Interviewer: The target is the SiaC family regulatory phosphoprotein domain-containing protein from Lishizhenia sp.

Target sequence: MEPISIEGSPKTPTVKFDASEGIIEIKGRSIPENSIEFYKPLVDWLDEYQKDPLPLTKVNIQLEYFNTLLIKSVVILPL

Starting nanobody, numbered sequentially like the target: QVQLQESGGGLVQAGSSLRLACAATGSIFSKLDLGWYRQAPGKQRGMVAIIASDGGTDYADSVKGRFTISRDNAKNTVYLQMNSLKPEDTATYYCHAILIDIEGLNLVIELYWGQGTQVTVSS

The predicted pose of the binder on its target:
């Protein structure tokens, strides 16, 4: 799978998704103007990853301003 | 860190029983949420049974009444007792563990999969 690497901004988090190392990181602020557009590719990536995950996957989430329910539903629940 | 090792798979006749075991190495077994998943060729991996750290359980509809998940925290082991096996139960069975650690705004989740053990049920 191709990794995802998104540099953070004042309104969007830094994102690192790496299937070869089993790393899923979302850090910073999550107040994007369009939450669906921002998170859709991340959800699609996670849905594909879960079909053949590594023996260990580490998820690191550190967000100052985020909708906790959205992050739990979008990132944590599919895994 | 946690390592998971499955055992107990094999080839059996329909109507037979098997007991799968998954031994976990590491210091925190009692904090783990644990489960068994299975995958037949050409299908997605699906939940079979889960057991939370507090002992709560849930089962896939297709196995209710036939399979029982249990955990033995003293042996760091989760079990799947499989009774009245059917050919449609044929799959690779995977042990799964989840560790969640929350410190303030920092959420760390570790998701573990075993290598799988084959169960084949012949008619």
């Amino acid at each position: 799978m191709e990794p995802i690497s998104i540099e953070g901004s004042p309104k969007t988090p830094t994102v690192k998704f790496d299937a070869s190392e089993g790393i899923i990181e979302i850090k910073g602020r999550s107040i994007p103007e369009n939450s669906i557009e921002f998170y859709k590719p991340l959800v699609d990536w996670l849905d594909e990853y879960q079909k053949d995950p590594l023996p260990l996957t580490k998820v690191n989430i550190q967000l100052e301003y985020f909708n906790t329910l959205l992050i739990k539903s979008v990132v944590i629940l599919p895994l | 860190q946690v390592q998971l090792q499955e055992s107990g798979g094999g080839l059996v006749q329909a109507g037979s029983s098997l007991r799968l075991a998954c031994a976990a190495t590491g210091s925190i077994f009692s904090k783990l949420d644990l489960g068994w998943y299975r995958q037949a060729p050409g299908k997605q991996r699906g939940m079979v049974a889960i057991i939370a750290s507090d002992g709560g359980t849930d089962y896939a509809d297709s196995v209710k009444g036939r399979f029982t998940i249990s955990r033995d925290n003293a042996k760091n082991t989760v079990y799947l007792q499989m009774n009245s096996l059917k050919p449609e139960d044929t799959a690779t069975y995977y042990c799964h563990a989840i560790l969640i650690d929350i410190e303030g705004l920092n959420l760390v989740i570790e998701l573990y999969w075993g290598q799988g053990t084959q169960v084949t049920v012949s008619s």

Designer: Every structure and outcome here comes from computer prediction, with nothing measured in a lab.

Interviewer: The first step is Asn106Asp+Leu111Val, in the binder's CDR3 loop. Does binding improve on the starting design?

Designer: No, predicted binding declines. Asp106 settles against the target's Gln62, which Asn106 only grazed. Val111 keeps the backbone hydrogen bond to target Thr57 but loses leucine's side-chain contacts with Thr57 and Leu79, perhaps because it is too short. The starting design remains the current lead.

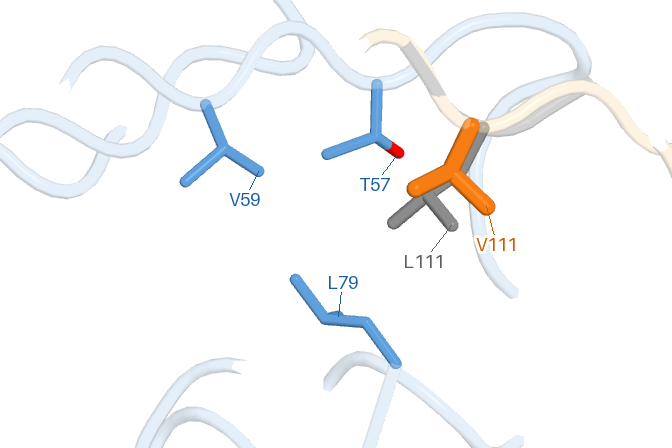
Leu111Val near target Thr57, Val59 and Leu79, with the old side chain gray, the new one orange and target residues blue. Throughout, dashed lines are the polar contacts of just the one model drawn; the description keeps to bonds found in a majority of the models.

Interviewer: Is Leu105Tyr+Asn106Glu a tighter or a looser binder?

Designer: Looser, by prediction. Both original CDR3 residues only brush the target. Tyr105 now lies against target Glu64 and Glu106 hydrogen-bonds to target Asn60, but the binder shifts position, so these contacts may come at the expense of the overall fit. Neither swap stays.

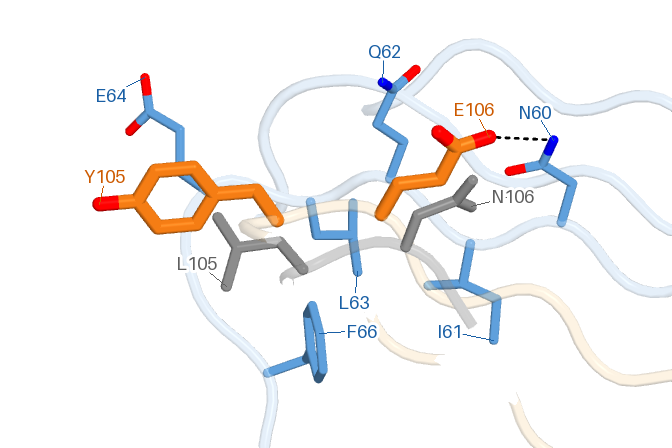
Leu105Tyr+Asn106Glu beside the target stretch from Asn60 to Glu64, and Phe66.

Interviewer: After Leu105Asn+Leu111Phe, how well does it bind?

Designer: Probably better than before, the model says. Asn105 makes a backbone hydrogen bond with target Leu63. Phe111 keeps leucine's contacts and also reaches target Val59 and Val74, suggesting that the larger ring suits this hydrophobic patch. The binder's Ile109 leaves the Val59 side chain, but its framework Trp113 gains target Pro78 and Leu79. The pair becomes the current lead.

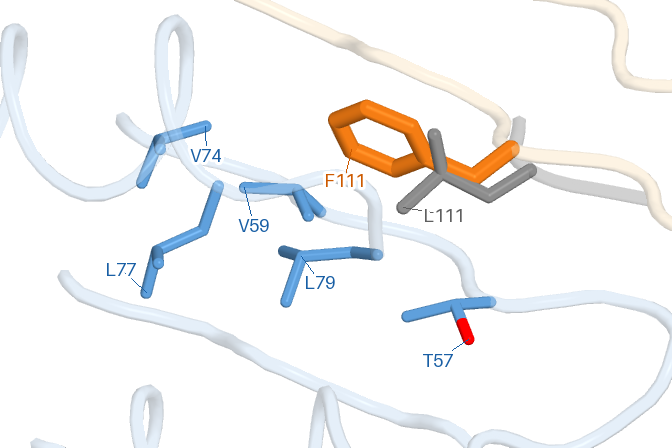
Leu111Phe among target Thr57, Val59, Val74, Leu77 and Leu79.

Interviewer: Does Leu107Met+Val108Asn improve on that?

Designer: Yes, predicted binding improves. In CDR3, Met107 keeps its hold on target Ile61, trades Phe66 for Ile71 and adds a backbone hydrogen bond to Asn60. Where Val108 hardly met the target, Asn108 hydrogen-bonds to Asn60. The binder's Asn106 now does so too, and rests against target Gln62. Amides both donate and accept hydrogen bonds, which plausibly suits this polar spot. Both swaps are carried forward.

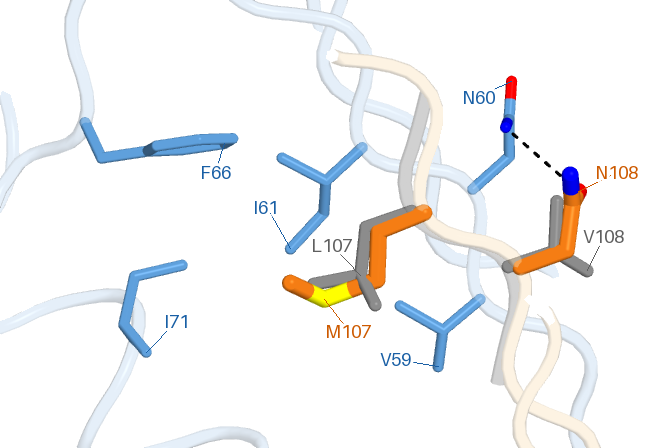
Leu107Met+Val108Asn with target Val59, Asn60, Ile61, Phe66 and Ile71.

Interviewer: Tighter or looser with Asn105His+Asn106Val?

Designer: Far looser in the prediction, with no reliable placement on the target. Asn105 makes only glancing contact in the current lead, but Asn106 engages target Asn60 and Gln62, and valine's side chain cannot hydrogen-bond. That may contribute, though histidine could share the blame. Both asparagines stay.

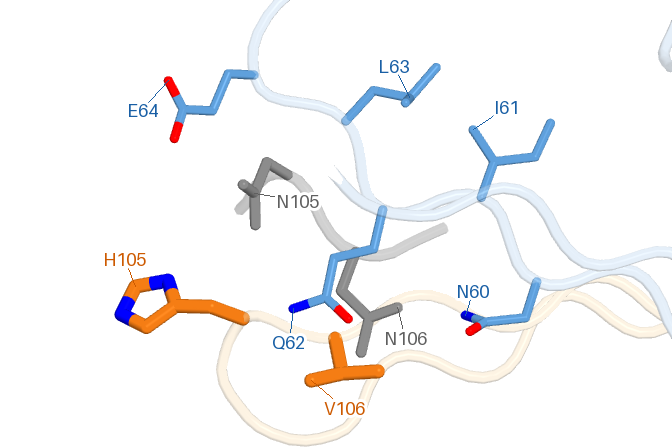
Asn105His+Asn106Val overlaid on the earlier design's pose, beside target Asn60 through Glu64.

Interviewer: How does Met107Val+Ile109Tyr+Tyr112Asp fare?

Designer: It probably binds much less well, and the model cannot settle on a pose. Valine shortens a side chain that reached target Ile61 and Ile71, tyrosine adds bulk where the backbone pairs with Val59, and aspartate puts a charge where a ring lay against Leu56. Any of these CDR3 swaps could be responsible, and none is kept.

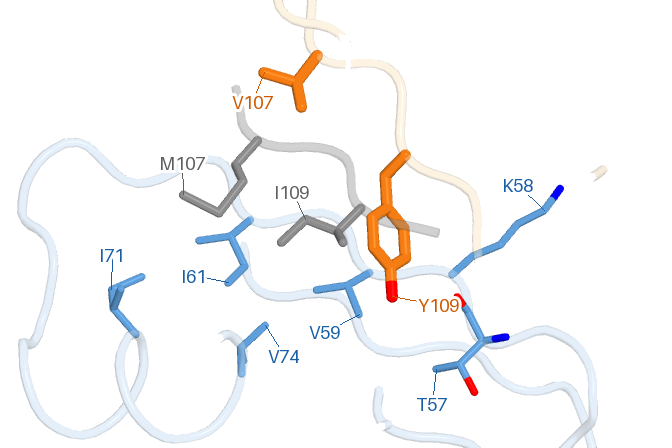
Met107Val+Ile109Tyr overlaid on the earlier design's pose, near target Thr57, Val59, Ile61, Ile71 and Val74.

Interviewer: Is binding improved by Met107Ile+Ile109Leu+Phe111Leu?

Designer: No, it is predicted to decline. The backbone bonds at these positions survive, and Leu109 gains side-chain contact with target Val59. But Ile107 no longer nestles against target Ile61 and Ile71, Leu111 exchanges Leu79 for Pro78, and the binder's Trp113 loses Pro78 and its bond to Leu79. Shape seems to matter even among hydrophobic residues. The current lead stands.

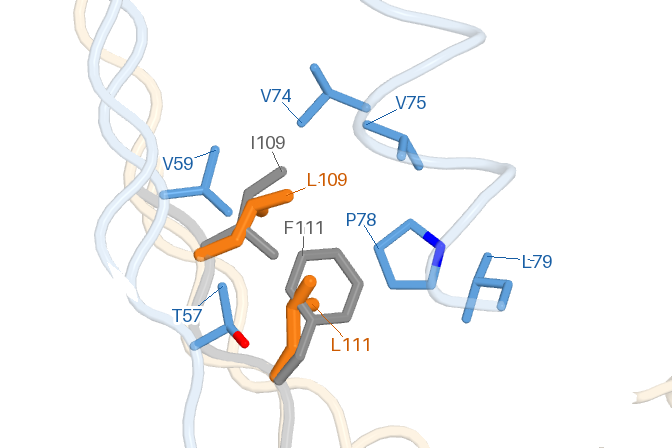
Phe111Leu+Ile109Leu with target Thr57, Val59, Val74, Val75, Pro78 and Leu79.

Interviewer: Would Asn105Trp+Asn108Ile be tighter or looser?

Designer: Looser, as modelled. Trp105 reaches target Glu64 and Ile108 leans on target Lys58, but the hydrogen bonds to Asn60 from binder positions 106, 107 and 108 disappear. The added bulk apparently doesn't repay the loss of that network, so the pair is dropped.

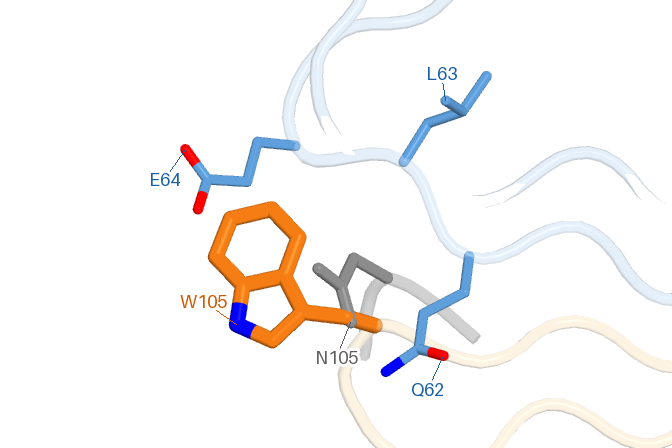
Asn105Trp beside target Gln62, Leu63 and Glu64.

Interviewer: How well does it bind after Ile28Ser+Asp33Asn+Met107Leu?

Designer: Probably better, according to the prediction. The restored Leu107 keeps methionine's contacts, including target Ile61 and Ile71, and adds Phe66. Binder Ile100 now meets the target's helical Val75, and Ile109 meets Val74 and Val75, though Phe111 loses side-chain contact with Thr57. Positions 28 and 33, in CDR1, have no lasting target contact before or after, so contacts can't explain any part they play. All three enter the current lead.

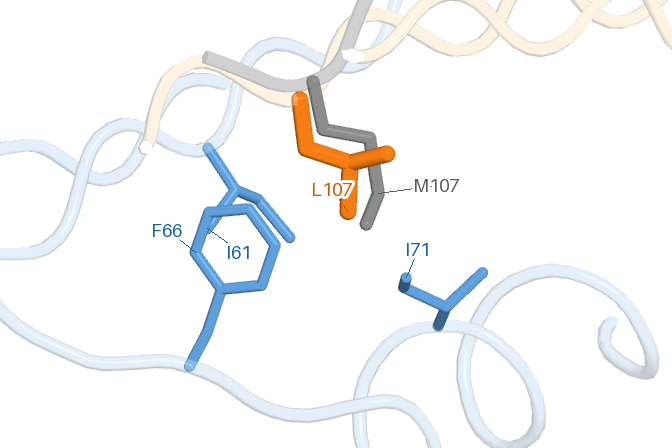
Met107Leu among target Ile61, Phe66 and Ile71.

Interviewer: Does Ile98Leu+Phe111Leu improve binding?

Designer: No, predicted binding falls sharply. Leu98, in CDR3, only skims target Val75, where isoleucine sat snugly. Leu111 holds Thr57 but loses the ring's contacts with Val59, Val74, Val75 and Leu79. Binder Ile100 and Ile109 also lose helix contacts, suggesting that these side chains support one another as a cluster. Both swaps are discarded.

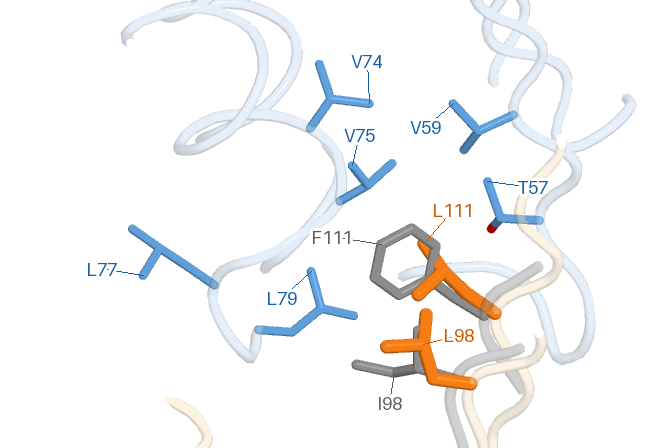
Phe111Leu+Ile98Leu with target Thr57, Val59, Val74, Val75, Leu77 and Leu79.

Interviewer: Is Ile102Leu+Asn108Ser+Phe111Tyr tighter or looser?

Designer: The prediction is looser. Leu102, in CDR3, gives up a faint touch on target Phe66 and Ile71, while Ser108 still bonds to Asn60. Tyr111 hydrogen-bonds to the backbone of target Val74, but no longer presses against Val74 and Val75, and binder Ile100 and Ile109 lose helix contacts too. A hydroxyl may disturb this oily cluster, though it isn't tested alone. Nothing is adopted.

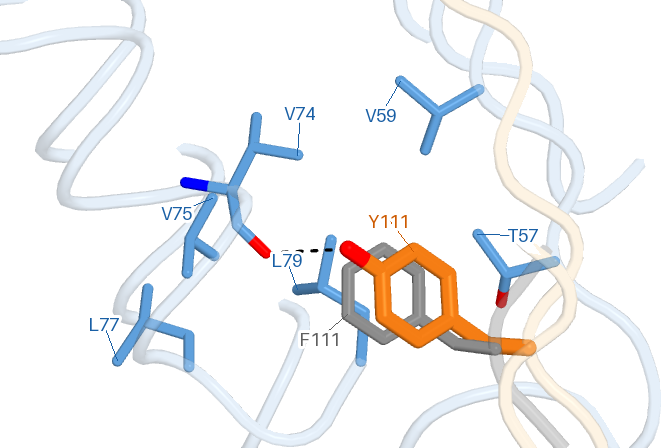
Phe111Tyr among target Thr57, Val59, Val74, Val75, Leu77 and Leu79.

Interviewer: What does Asn106Ser+Asn108Ser do to binding?

Designer: It probably binds less well, going by the model. Ser108 preserves the bond to target Asn60, but Ser106 loses both that bond and its close contact with Gln62. The backbone of binder Leu107 lets go of Asn60 as well. Serine is polar but may be too short at 106, and the asparagines remain.

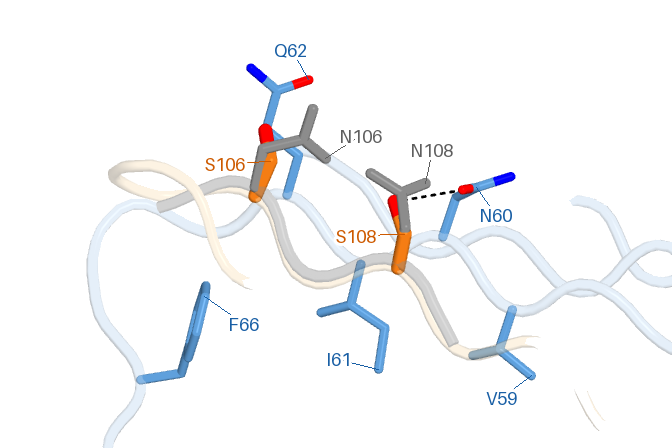
Asn106Ser+Asn108Ser beside target Val59 through Gln62, and Phe66.

Interviewer: Does Leu107Ile+Ile109Leu bind better than the current lead?

Designer: No, binding is expected to decline. The backbone bonds persist, but Ile107 keeps only target Phe66 as a side-chain partner, losing Ile61 and Ile71, and Leu109 loses Val74 and Val75. These isomers differ only in where they branch, so each site seems to prefer a particular shape. The pair is set aside.

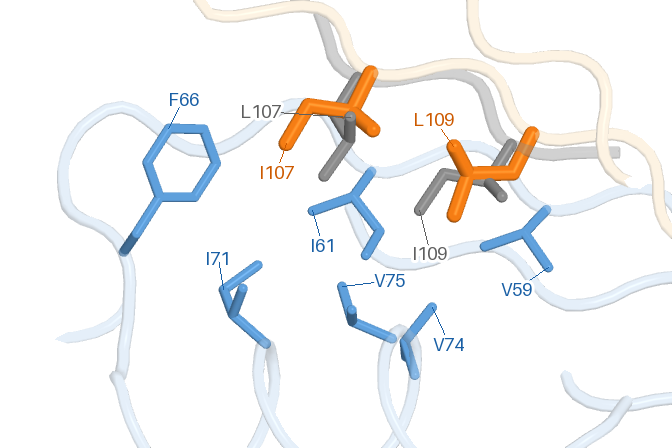
Leu107Ile+Ile109Leu with target Val59, Ile61, Phe66, Ile71, Val74 and Val75.

Interviewer: And Asn105Gly+Phe111Thr, tighter or looser?

Designer: Predicted to be much looser, with no trustworthy pose. Glycine removes a side chain that now rests on target Leu63, and may make the loop floppier. Small, polar threonine is unlikely to span target Val59, Val74, Val75 and Leu79 as phenylalanine does. Either could matter, and neither is kept.

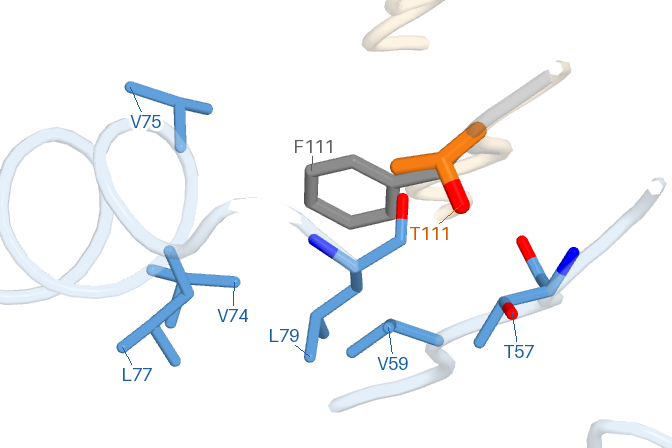
Phe111Thr overlaid on the earlier design's pose, near target Thr57, Val59, Val74, Val75 and Leu79.

Interviewer: How well does Ile109Thr+Tyr112Lys bind?

Designer: Probably far less well, the prediction says. Lys112 still lies against target Leu56, as tyrosine did. Thr109 keeps its backbone bond with Val59 but loses Val74 and Val75, and binder Ile100, Leu107 and Phe111 each lose a helix contact. A polar group may unsettle the cluster, although lysine could contribute. The current lead is unchanged.

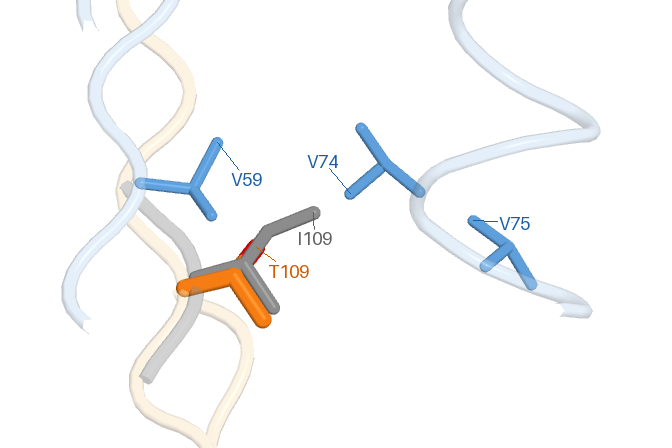
Ile109Thr beside target Val59, Val74 and Val75.

Interviewer: Does Ile98Val+Ile109Ala improve binding?

Designer: No, modelled binding declines. Val98 loses target Val75, and Ala109 retains only its backbone bond with Val59. Binder Leu107 also loses side-chain contact with Ile61, and Phe111 with Val75. The smaller side chains presumably leave the cluster underfilled, so both isoleucines stay.

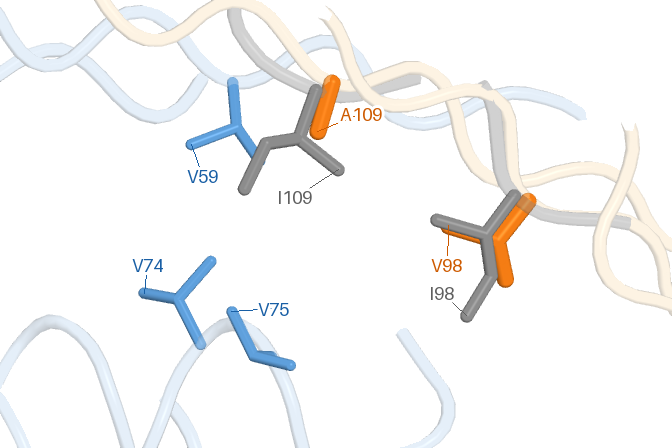
Ile109Ala+Ile98Val near target Val59, Val74 and Val75.

Interviewer: Which design comes out best overall?

Designer: The one carrying Ile28Ser+Asp33Asn+Leu105Asn+Val108Asn+Leu111Phe. It has a confidently modelled interface and is predicted to bind far better than the start.

Its sequence is: QVQLQESGGGLVQAGSSLRLACAATGSSFSKLNLGWYRQAPGKQRGMVAIIASDGGTDYADSVKGRFTISRDNAKNTVYLQMNSLKPEDTATYYCHAILIDIEGNNLNIEFYWGQGTQVTVSS

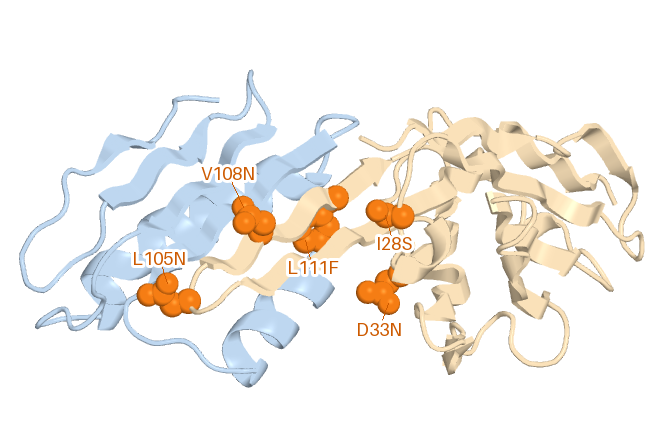
The whole final complex, with the target pale blue, the binder pale orange and side chains that differ from the start as orange spheres.

Interviewer: So what does this target want from a binder?

Designer: The predictions favor a CDR3 that runs along the target's strand, with binder positions 107, 109 and 111 pairing backbone to backbone with Ile61, Val59 and Thr57. Their side chains do best as fitted hydrophobic groups: Leu107 against target Ile61, Phe66 and Ile71; Ile109 against Val74 and Val75; and Phe111 across Val59, Val74, Val75 and Leu79. Binder Ile98 and Ile100 help cover Val75, while Tyr112 meets target Leu56 and Trp113 meets Pro53, Pro78 and Leu79.

Alongside that cluster, the predictions favor asparagine at binder positions 106 and 108, bonding to target Asn60, and at 105, against Leu63. They disfavor smaller, polar or differently branched residues in the cluster, bulky rings at 105, and swaps that break the Asn60 network. Since the swaps always come in groups, each single-position preference is an inference.